# Reading a Three-Helix Minibinder Against a DUF1844 Domain

## The two sequences

The target is a DUF1844 domain-containing protein from Bacteria, and the binder is a 93-residue minibinder.

Target sequence: MAETTEECQDALKQELASVDFSTFVLSLATQALCSLGLAEHPETGKCQIDMNLARQFIDILGMLQTKTSGNLTPDEDRLLSTLLFDLRLKYVDACKARSEQG

Starting binder sequence: SPEERKEFYKSLFEFLKPLLSNFKERKEKADEKYIPIYEILMRKMKKAIKYIEIKLEELEDDDEDEEDDDEPIILPRLSFYIRSFIAIRILMQ

The predicted pose of the binder on its target:
Amino acid sequence: MAETTEECQDALKQELASVDFSTFVLSLATQALCSLGLAEHPETGKCQIDMNLARQFIDILGMLQTKTSGNLTPDEDRLLSTLLFDLRLKYVDACKARSEQG
Amino acid sequence: SPEERKEFYKSLFEFLKPLLSNFKERKEKADEKYIPIYEILMRKMKKAIKYIEIKLEELEDDDEDEEDDDEPIILPRLSFYIRSFIAIRILMQ
């Protein structure tokens, strides 16, 4: 087995440890999806359905979009817009599904 | 424990490798506006996979108790990355 150099490992660790906007908002999106019952985490396997919590995460992402307006890279802006659009659609669909059961 | 860490990293690897292949296929068919998002996430996924490969090789060594001062920082970040990948798998089909 070839050993990677310590400098390569350090650079990899630093990149993985950094916080960036895109992965942060995607993590919030996954928590919304998990609360809708649409996502499964590989560590836990289950998501607790909580429509209020799902709405909270979506609202947080919306607040982030407002607060970051004009300060995002084009890729970050497109990601956040896409996430909000898709999440709001999923939320509405989940609301319809629960109403039809009820 | 070292055995629990090995199993954890192995399960992550088995989750991420097929997902990377799925993202490559999705990018090929994706709307042009989503291609940059896939490129960003695939780069992060490849970095995560590389880190996991290194950790698994280290845990196979007899030096199973080797300390990694950065692991307590990196493991929560891997959780964020996994959440990021799950969101895209579900949302941007």

Every structure here is a computed model, and "better" or "worse" reflects only how good the interface was predicted to be; no experiment stands behind either.

## The target site

The binder lay against several target helices and the loops between them. One helix offered Gln9, Leu12, Lys13, Glu15, Leu16 and Ala17. A loop containing Asp20 led into a second helix, where Thr23, Leu26, Thr30 and Leu33 faced the binder. Another loop carried Ala39, His41, Pro42 and Glu43, and a later helix supplied Asp75, Arg78, Leu79, Thr82, Leu83, Asp86 and Leu87. The surface was therefore mostly greasy, with charged residues scattered through it.

In the starting model, the binder's helices 2 and 3 made nearly all the contacts. Helix 2 ran from Lys33, near target Arg78, to Ile54, near target Gln9. Helix 3 placed Ser84 against Thr23 and Leu26, and Ile82 against Pro42. Each round below changed one or more binder residues in the best design so far, called the parent sequence.

## Contacts from all three helices

Round 1 tested F15Y/Y34W/F80Q/L91I. Phe15, on helix 1, had no steady target contact. Tyr34, on helix 2, touched Thr82. On helix 3, Phe80 sat against Ser27, and Leu91 against Leu33, Asp86, Leu87 and Lys90. The combination scored far above the starting design and became the new parent sequence. Tyr15 now met Pro42, and Trp34 reached Arg78 and Leu79 as well as Thr82. Gln80 made only glancing contacts, while Ile91 rested on Leu83 and Asp86. The broader reach of the larger Trp may have helped, but the four changes came together and none can be credited alone.

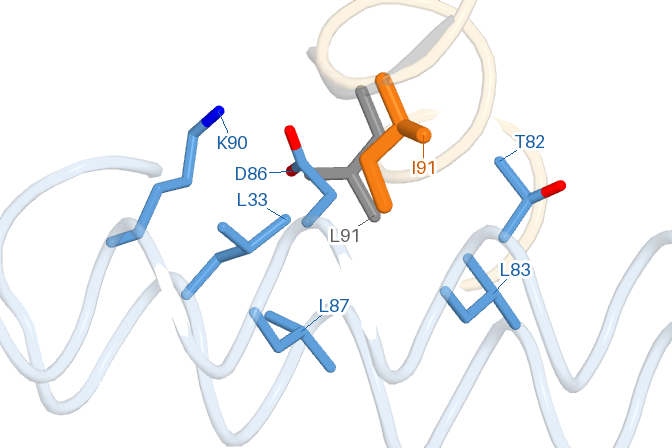
Close-up of L91I near target Leu33, Leu83, Asp86 and Leu87, with the old side chain in gray, the new one in orange and the target's residues in blue. These views use one predicted model apiece and draw its polar contacts as dashes; only those that persist from model to model count as bonds in the text.

Round 2 tested Y51H/Q80N/S84H/I88V. In the parent, Tyr51 lay on Lys13 and Leu16, Gln80 grazed the Thr23 region, Ser84 fitted against Thr23 and Leu26, and Ile88 also touched Leu26. This variant was predicted to bind far worse, and the parent was kept. The model gave no trustworthy placement for the complex, so there were no new contacts to read. Putting bulkier, more polar His where small Ser84 had been may have contributed, though the round cannot separate the four changes.

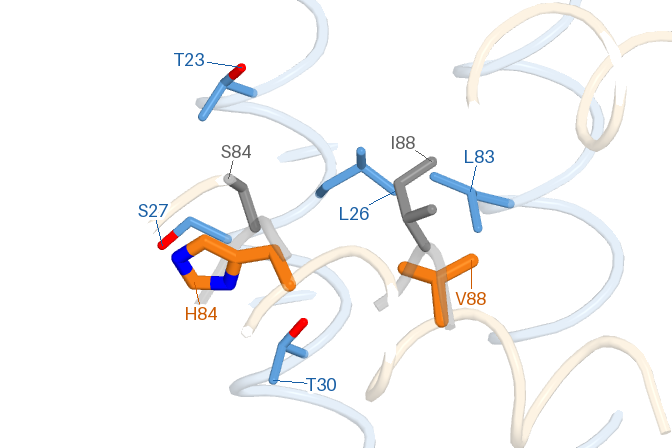
Close-up of S84H and I88V beside target Thr23, Leu26, Ser27 and Thr30.

Round 3 tested K33E/D68Y/A87V. Lys33 packed against Arg78 and bonded to it through its backbone. Asp68, in the loop before helix 3, formed a salt bridge with Lys13. Ala87 touched Leu26 and Thr30, with a backbone hydrogen bond to Thr30. The result scored far below the parent, which stayed in place. Glu33 gained a salt bridge with Arg78, but Tyr68 had no steady contact. Val87 spread onto Ala29 and Leu33 while the backbone bond to Thr30 disappeared. The lost polar links may have outweighed the new ones, but which change did the damage is unknown.

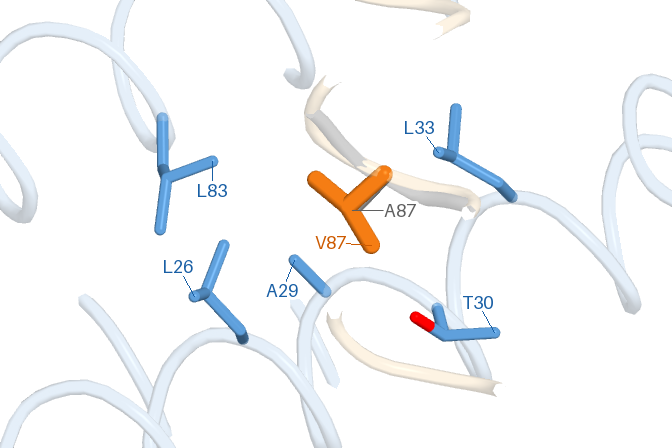
Close-up of A87V near target Leu26, Ala29, Thr30 and Leu33.

## The Pro42 side and the length of helix 2

Round 4 made a single change, I82V. Ile82, on helix 3, packed against Pro42. The variant scored below the parent, so Ile82 remained. Val82 still touched Pro42, but it is the smaller side chain and probably covered that proline less fully.

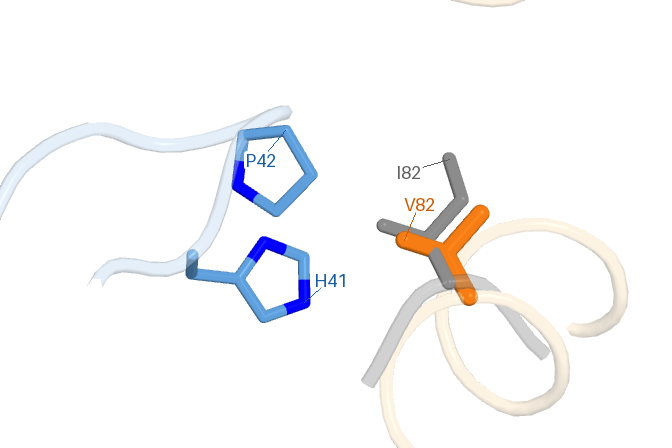
Close-up of I82V against target His41 and Pro42.

Round 5 tested F8K/L41I/I54N. Phe8, on helix 1, only grazed Glu43. On helix 2, Leu41 packed on Leu26 and Ile54 on Gln9. The trio was predicted to bind worse, and the parent was not replaced. Lys8 found no steady partner, even with acidic Glu43 nearby. Ile41 kept its Leu26 contact, and Asn54 added a hydrogen bond to Gln9. Elsewhere, Trp34 lost Leu79 and Pro36 lost Asp75. These losses may matter more than the single new bond, but the effects of the three changes cannot be separated.

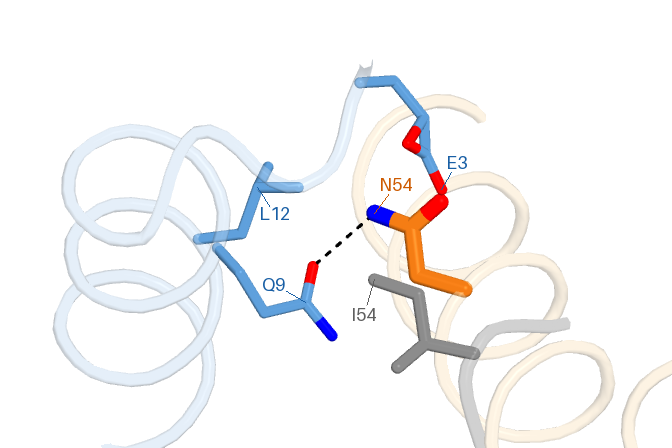
Close-up of I54N near target Glu3, Gln9 and Leu12.

Round 6 returned to the Pro42 contact with I82D, replacing the same greasy Ile with an acid. It scored far below the parent, which carried on unchanged. No dependable pose emerged. A negative charge is a poor match for a proline surface, and Glu43 close by is negative too, which probably made matters worse.

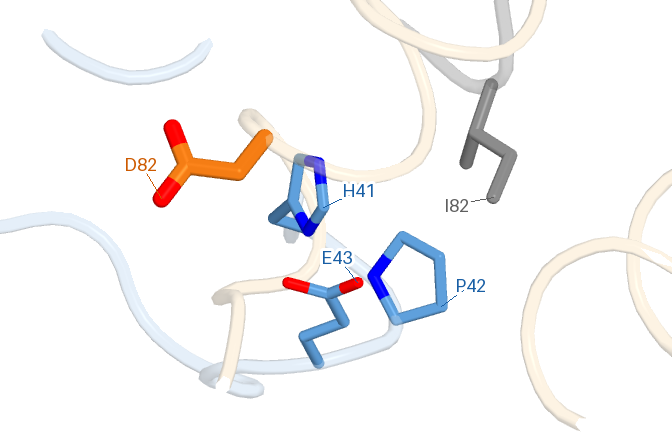
Close-up of I82D laid onto the earlier design's pose, with target His41, Pro42 and Glu43.

Round 7 tried I86L, one turn further along helix 3. Ile86 had touched both Thr30 and Pro42. Leu86 was predicted to bind worse, and Ile86 was retained. The new side chain kept Pro42 but lost Thr30, and Tyr15 also lost its contact with Pro42. Leu and Ile are equally greasy and similar in size, so the difference in branching is the likelier cause.

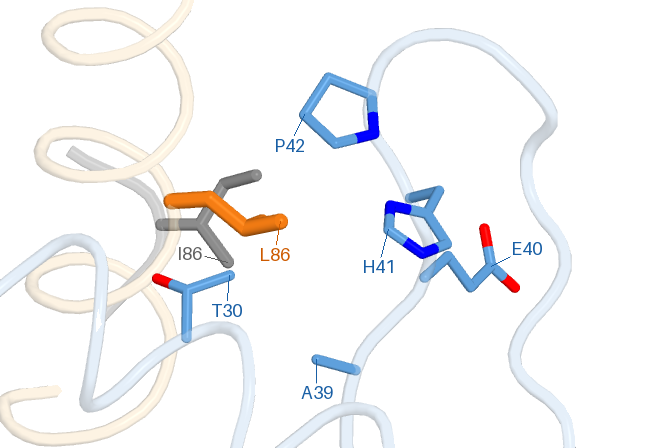
Close-up of I86L near target Thr30, His41 and Pro42.

Round 8 made the change K47L on helix 2. Lys47 packed on Leu12, Glu15 and Leu16 and formed a salt bridge with Glu15. The variant scored above the parent and took its place. Leu47 touched the same residues without the salt bridge. A greasy side chain probably suits the neighboring Leu12 and Leu16 better than a charged one, enough to repay the lost ion pair.

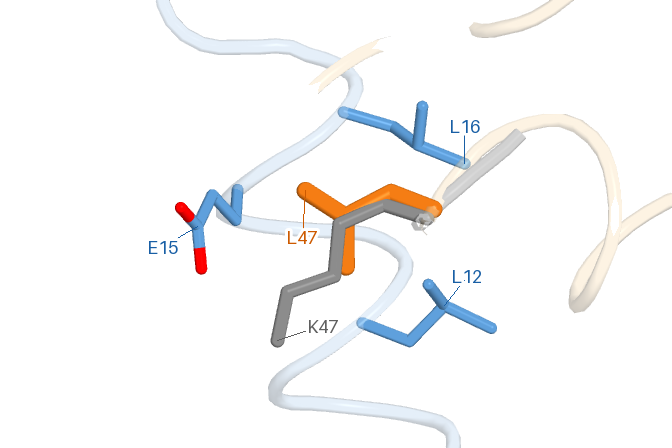
Close-up of K47L against target Leu12, Glu15 and Leu16.

## Tyr15, Tyr51 and the Thr23–Leu26 surface

Round 9 tested Y15A, removing most of the helix 1 side chain that packed on Pro42. The variant was predicted to bind far worse, and the parent held. Ala15 had no steady target contact. It is probably too small to reach the proline, whereas the aromatic ring of Tyr could cover it.

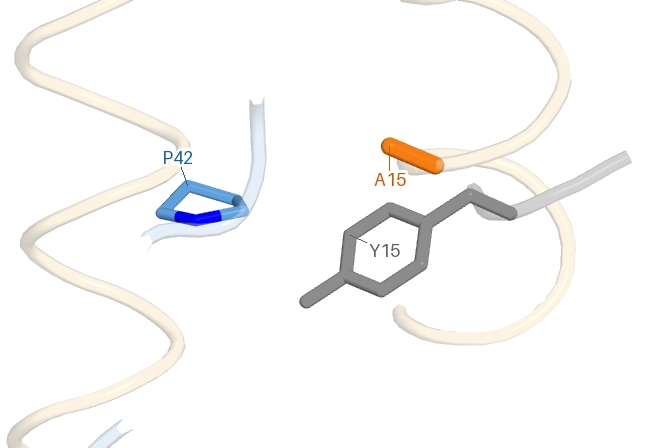
Close-up of Y15A near target Pro42.

Round 10 tested Y51M. Tyr51, on helix 2, packed on Lys13 and Leu16. The result scored far below the parent, so Tyr51 stayed. Met51 kept both contacts and added Leu12, so its own contacts do not explain the size of the drop. Some neighbors did loosen: Leu47 lost Leu16, and Tyr81 lost Thr23. The missing aromatic ring is one possible reason.

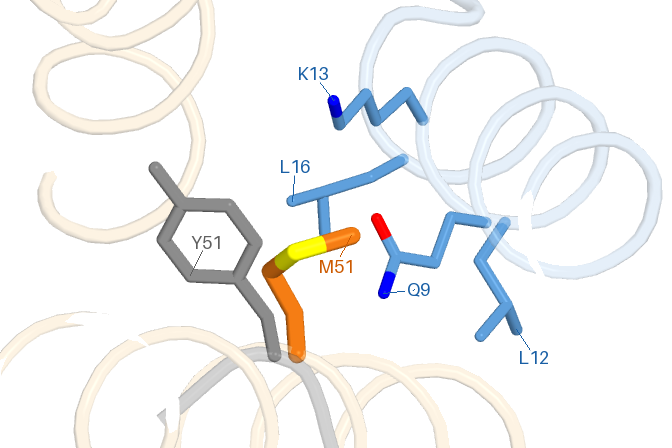
Close-up of Y51M near target Gln9, Leu12, Lys13 and Leu16.

Round 11 tested S84E. Ser84 was a small residue on helix 3, tucked against Thr23 and Leu26. The Glu variant was predicted to bind far worse and was set aside, with no reliable pose to examine. A longer, charged side chain probably fits badly against a surface that includes Leu26.

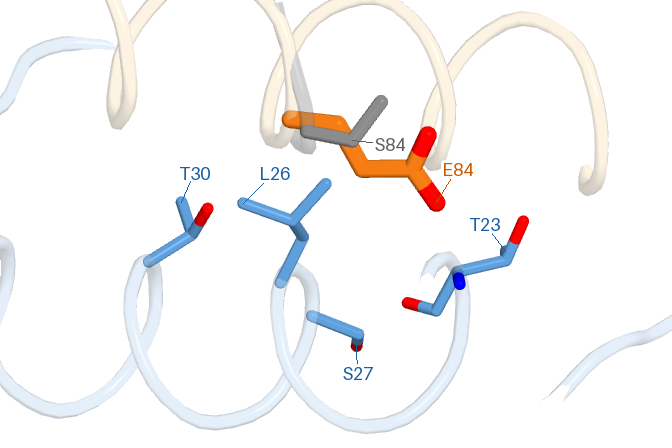
Close-up of S84E near target Thr23, Leu26, Ser27 and Thr30.

Round 12 tested S11K/I74M/S84A. Ser11, on helix 1, had no steady contact. Ile74, on helix 3, packed on Lys13, Leu16 and Ala17, and Ser84 again met Thr23 and Leu26. Together the changes scored above the parent and became the new one. Lys11 just reached Glu43, Met74 kept Lys13 and Leu16 but not Ala17, and Ala84 held both of its contacts. Ala is as small as Ser but less polar, which may suit Leu26, although the gain belongs to the set.

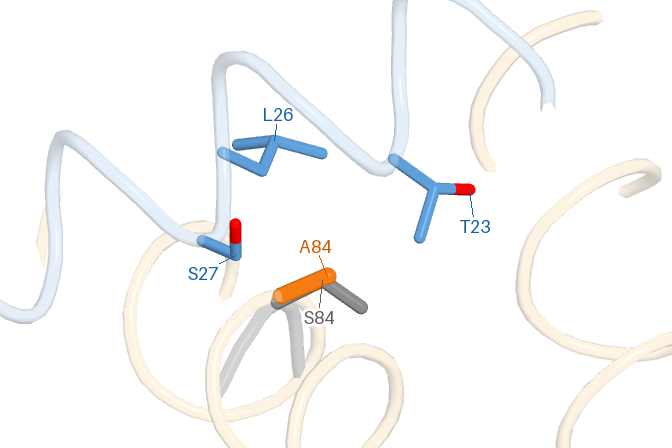
Close-up of S84A against target Thr23, Leu26 and Ser27.

## From Asp20 across to Leu26

Round 13 tested I40K. Ile40, on helix 2, made only light contact with Asp20 and Thr23. The score was essentially level with the parent, which was kept. Lys40 formed a salt bridge with Asp20, as opposite charges would suggest, while Ala87 lost its contact with Thr30. The new ion pair brought no clear predicted benefit.

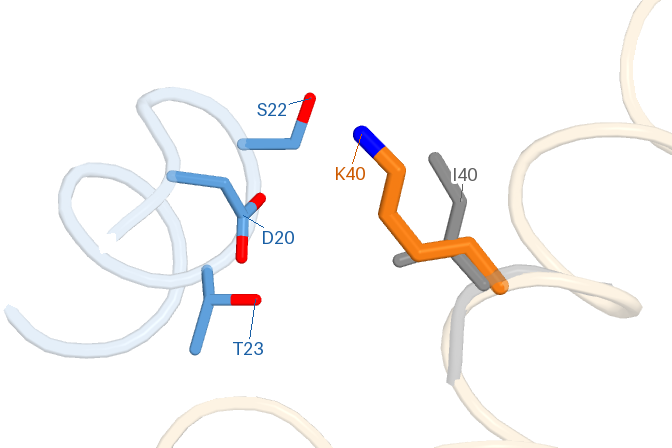
Close-up of I40K near target Asp20, Ser22 and Thr23.

Round 14 tested P36G/Q80N/A87L. Pro36 packed on Asp75 and Gln80 on Thr23, while Ala87 touched Leu26 and Thr30 and made its backbone bond to Thr30. This variant scored far below the parent and was not carried forward. Its pose could not be trusted. Gly is very flexible within a helix, and Leu is much larger than Ala; either could have hurt, but the round does not say which.

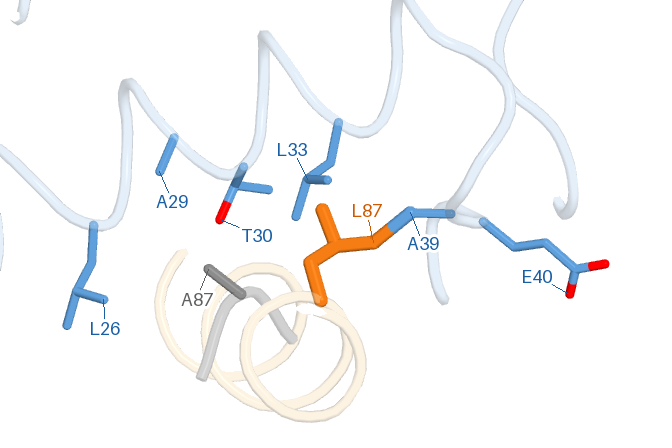
Close-up of A87L near target Leu26, Ala29, Thr30 and Leu33.

Round 15 tested M74Y. Met74 packed on Lys13 and Leu16. Tyr74 was predicted to bind worse, leaving Met74 in place. The new residue kept both contacts and added Ala17, so the contacts offer no explanation. A bulkier, more rigid ring may simply fit less well here.

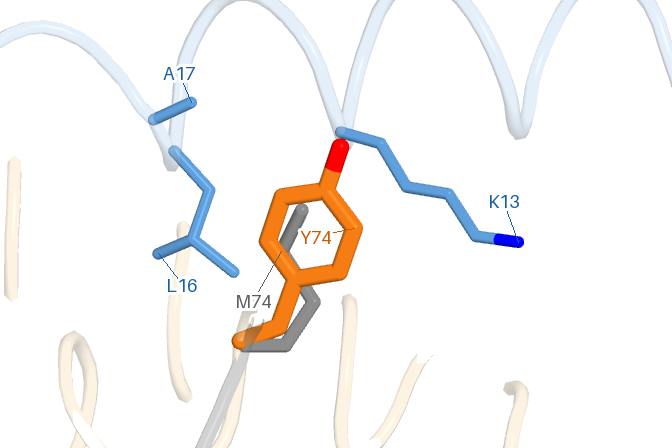
Close-up of M74Y near target Lys13, Leu16 and Ala17.

Round 16 tested K44H. Lys44, on helix 2, formed a salt bridge with Asp20 and packed on Thr23. The variant scored below the parent, and Lys44 was kept. His44 made hydrogen bonds to Asp20 and Thr23 but no salt bridge. Lys carries a full positive charge, while His is often neutral, so the weaker charge match is a likely reason.

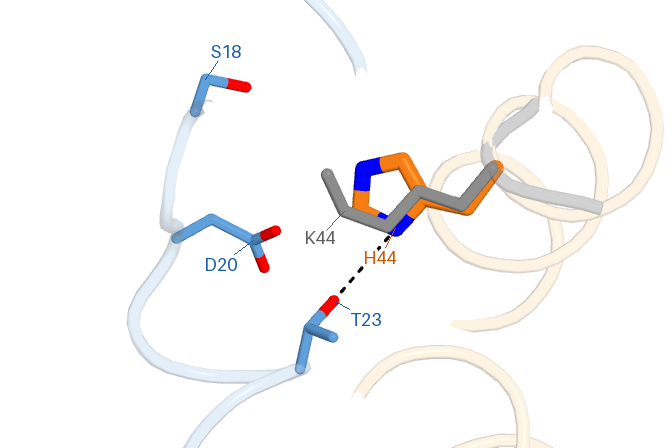
Close-up of K44H near target Ser18, Asp20 and Thr23.

Round 17 tested L41F. Leu41, on helix 2, packed on Leu26. The variant was predicted to bind better than the parent and replaced it. Phe41 kept Leu26 and extended to Ser22 and Thr23. Its larger aromatic side chain probably covers more of this surface.

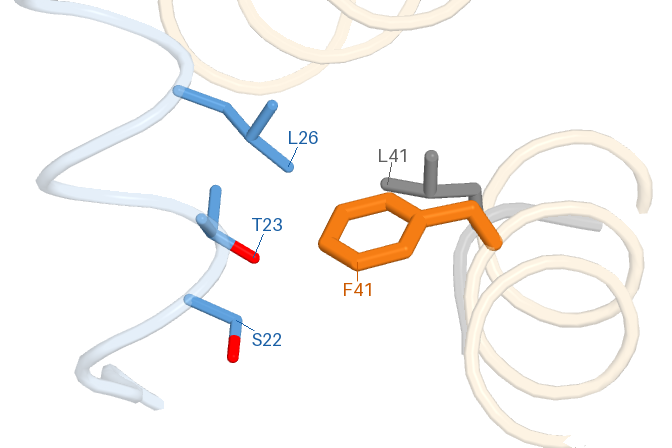
Close-up of L41F near target Ser22, Thr23 and Leu26.

## The finished design

The best design overall was the one from round 17. It scored far above the starting design, and its modelled interface was confident. It carried F15Y/Y34W/F80Q/L91I, K47L, S11K/I74M/S84A and L41F.

Final binder sequence: SPEERKEFYKKLFEYLKPLLSNFKERKEKADEKWIPIYEIFMRKMKLAIKYIEIKLEELEDDDEDEEDDDEPIMLPRLSQYIRAFIAIRIIMQ

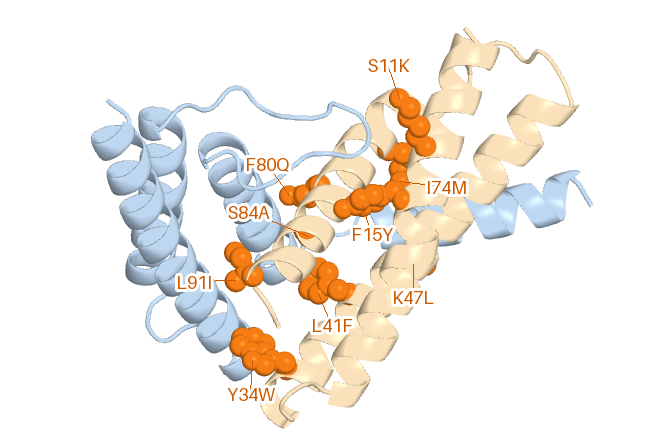
The whole final complex, with the target in pale blue, the binder in pale orange and the side chains that differ from the start as orange spheres.

## What this target wants from a binder

The predictions favor a greasy, well-fitted interface with a few charges placed opposite their partners. Around target Pro42, they favor Ile at binder position 82 and Tyr at 15. Shortening 82 to Val cost something, while Asp at 82 or Ala at 15 cost far more. Position 86 preferred Ile to Leu.

Against target Leu12 and Leu16, Leu served better than Lys at 47. Tyr was strongly preferred to Met at 51, and Met to Tyr at 74. Near Thr23 and Leu26, Phe was favored over Leu at 41. Position 84 seems to need a small side chain: Glu failed badly there alone, His failed within a group, and Ala appeared in a group that improved.

Lys at 44 suits target Asp20 better than His does. A further Lys at 40 changed little, so an added salt bridge is not automatically a gain.

Other lessons are less certain. Trp34, Gln80 and Ile91 arrived together in a much improved design, and larger residues at 87 appeared only in groups that did far worse. The main things to avoid are acids at 82 and 84, and the loss of the aromatic rings at 15 and 51. Contact lists alone are a limited guide, since Met51 and Tyr74 each gained a contact and still scored lower.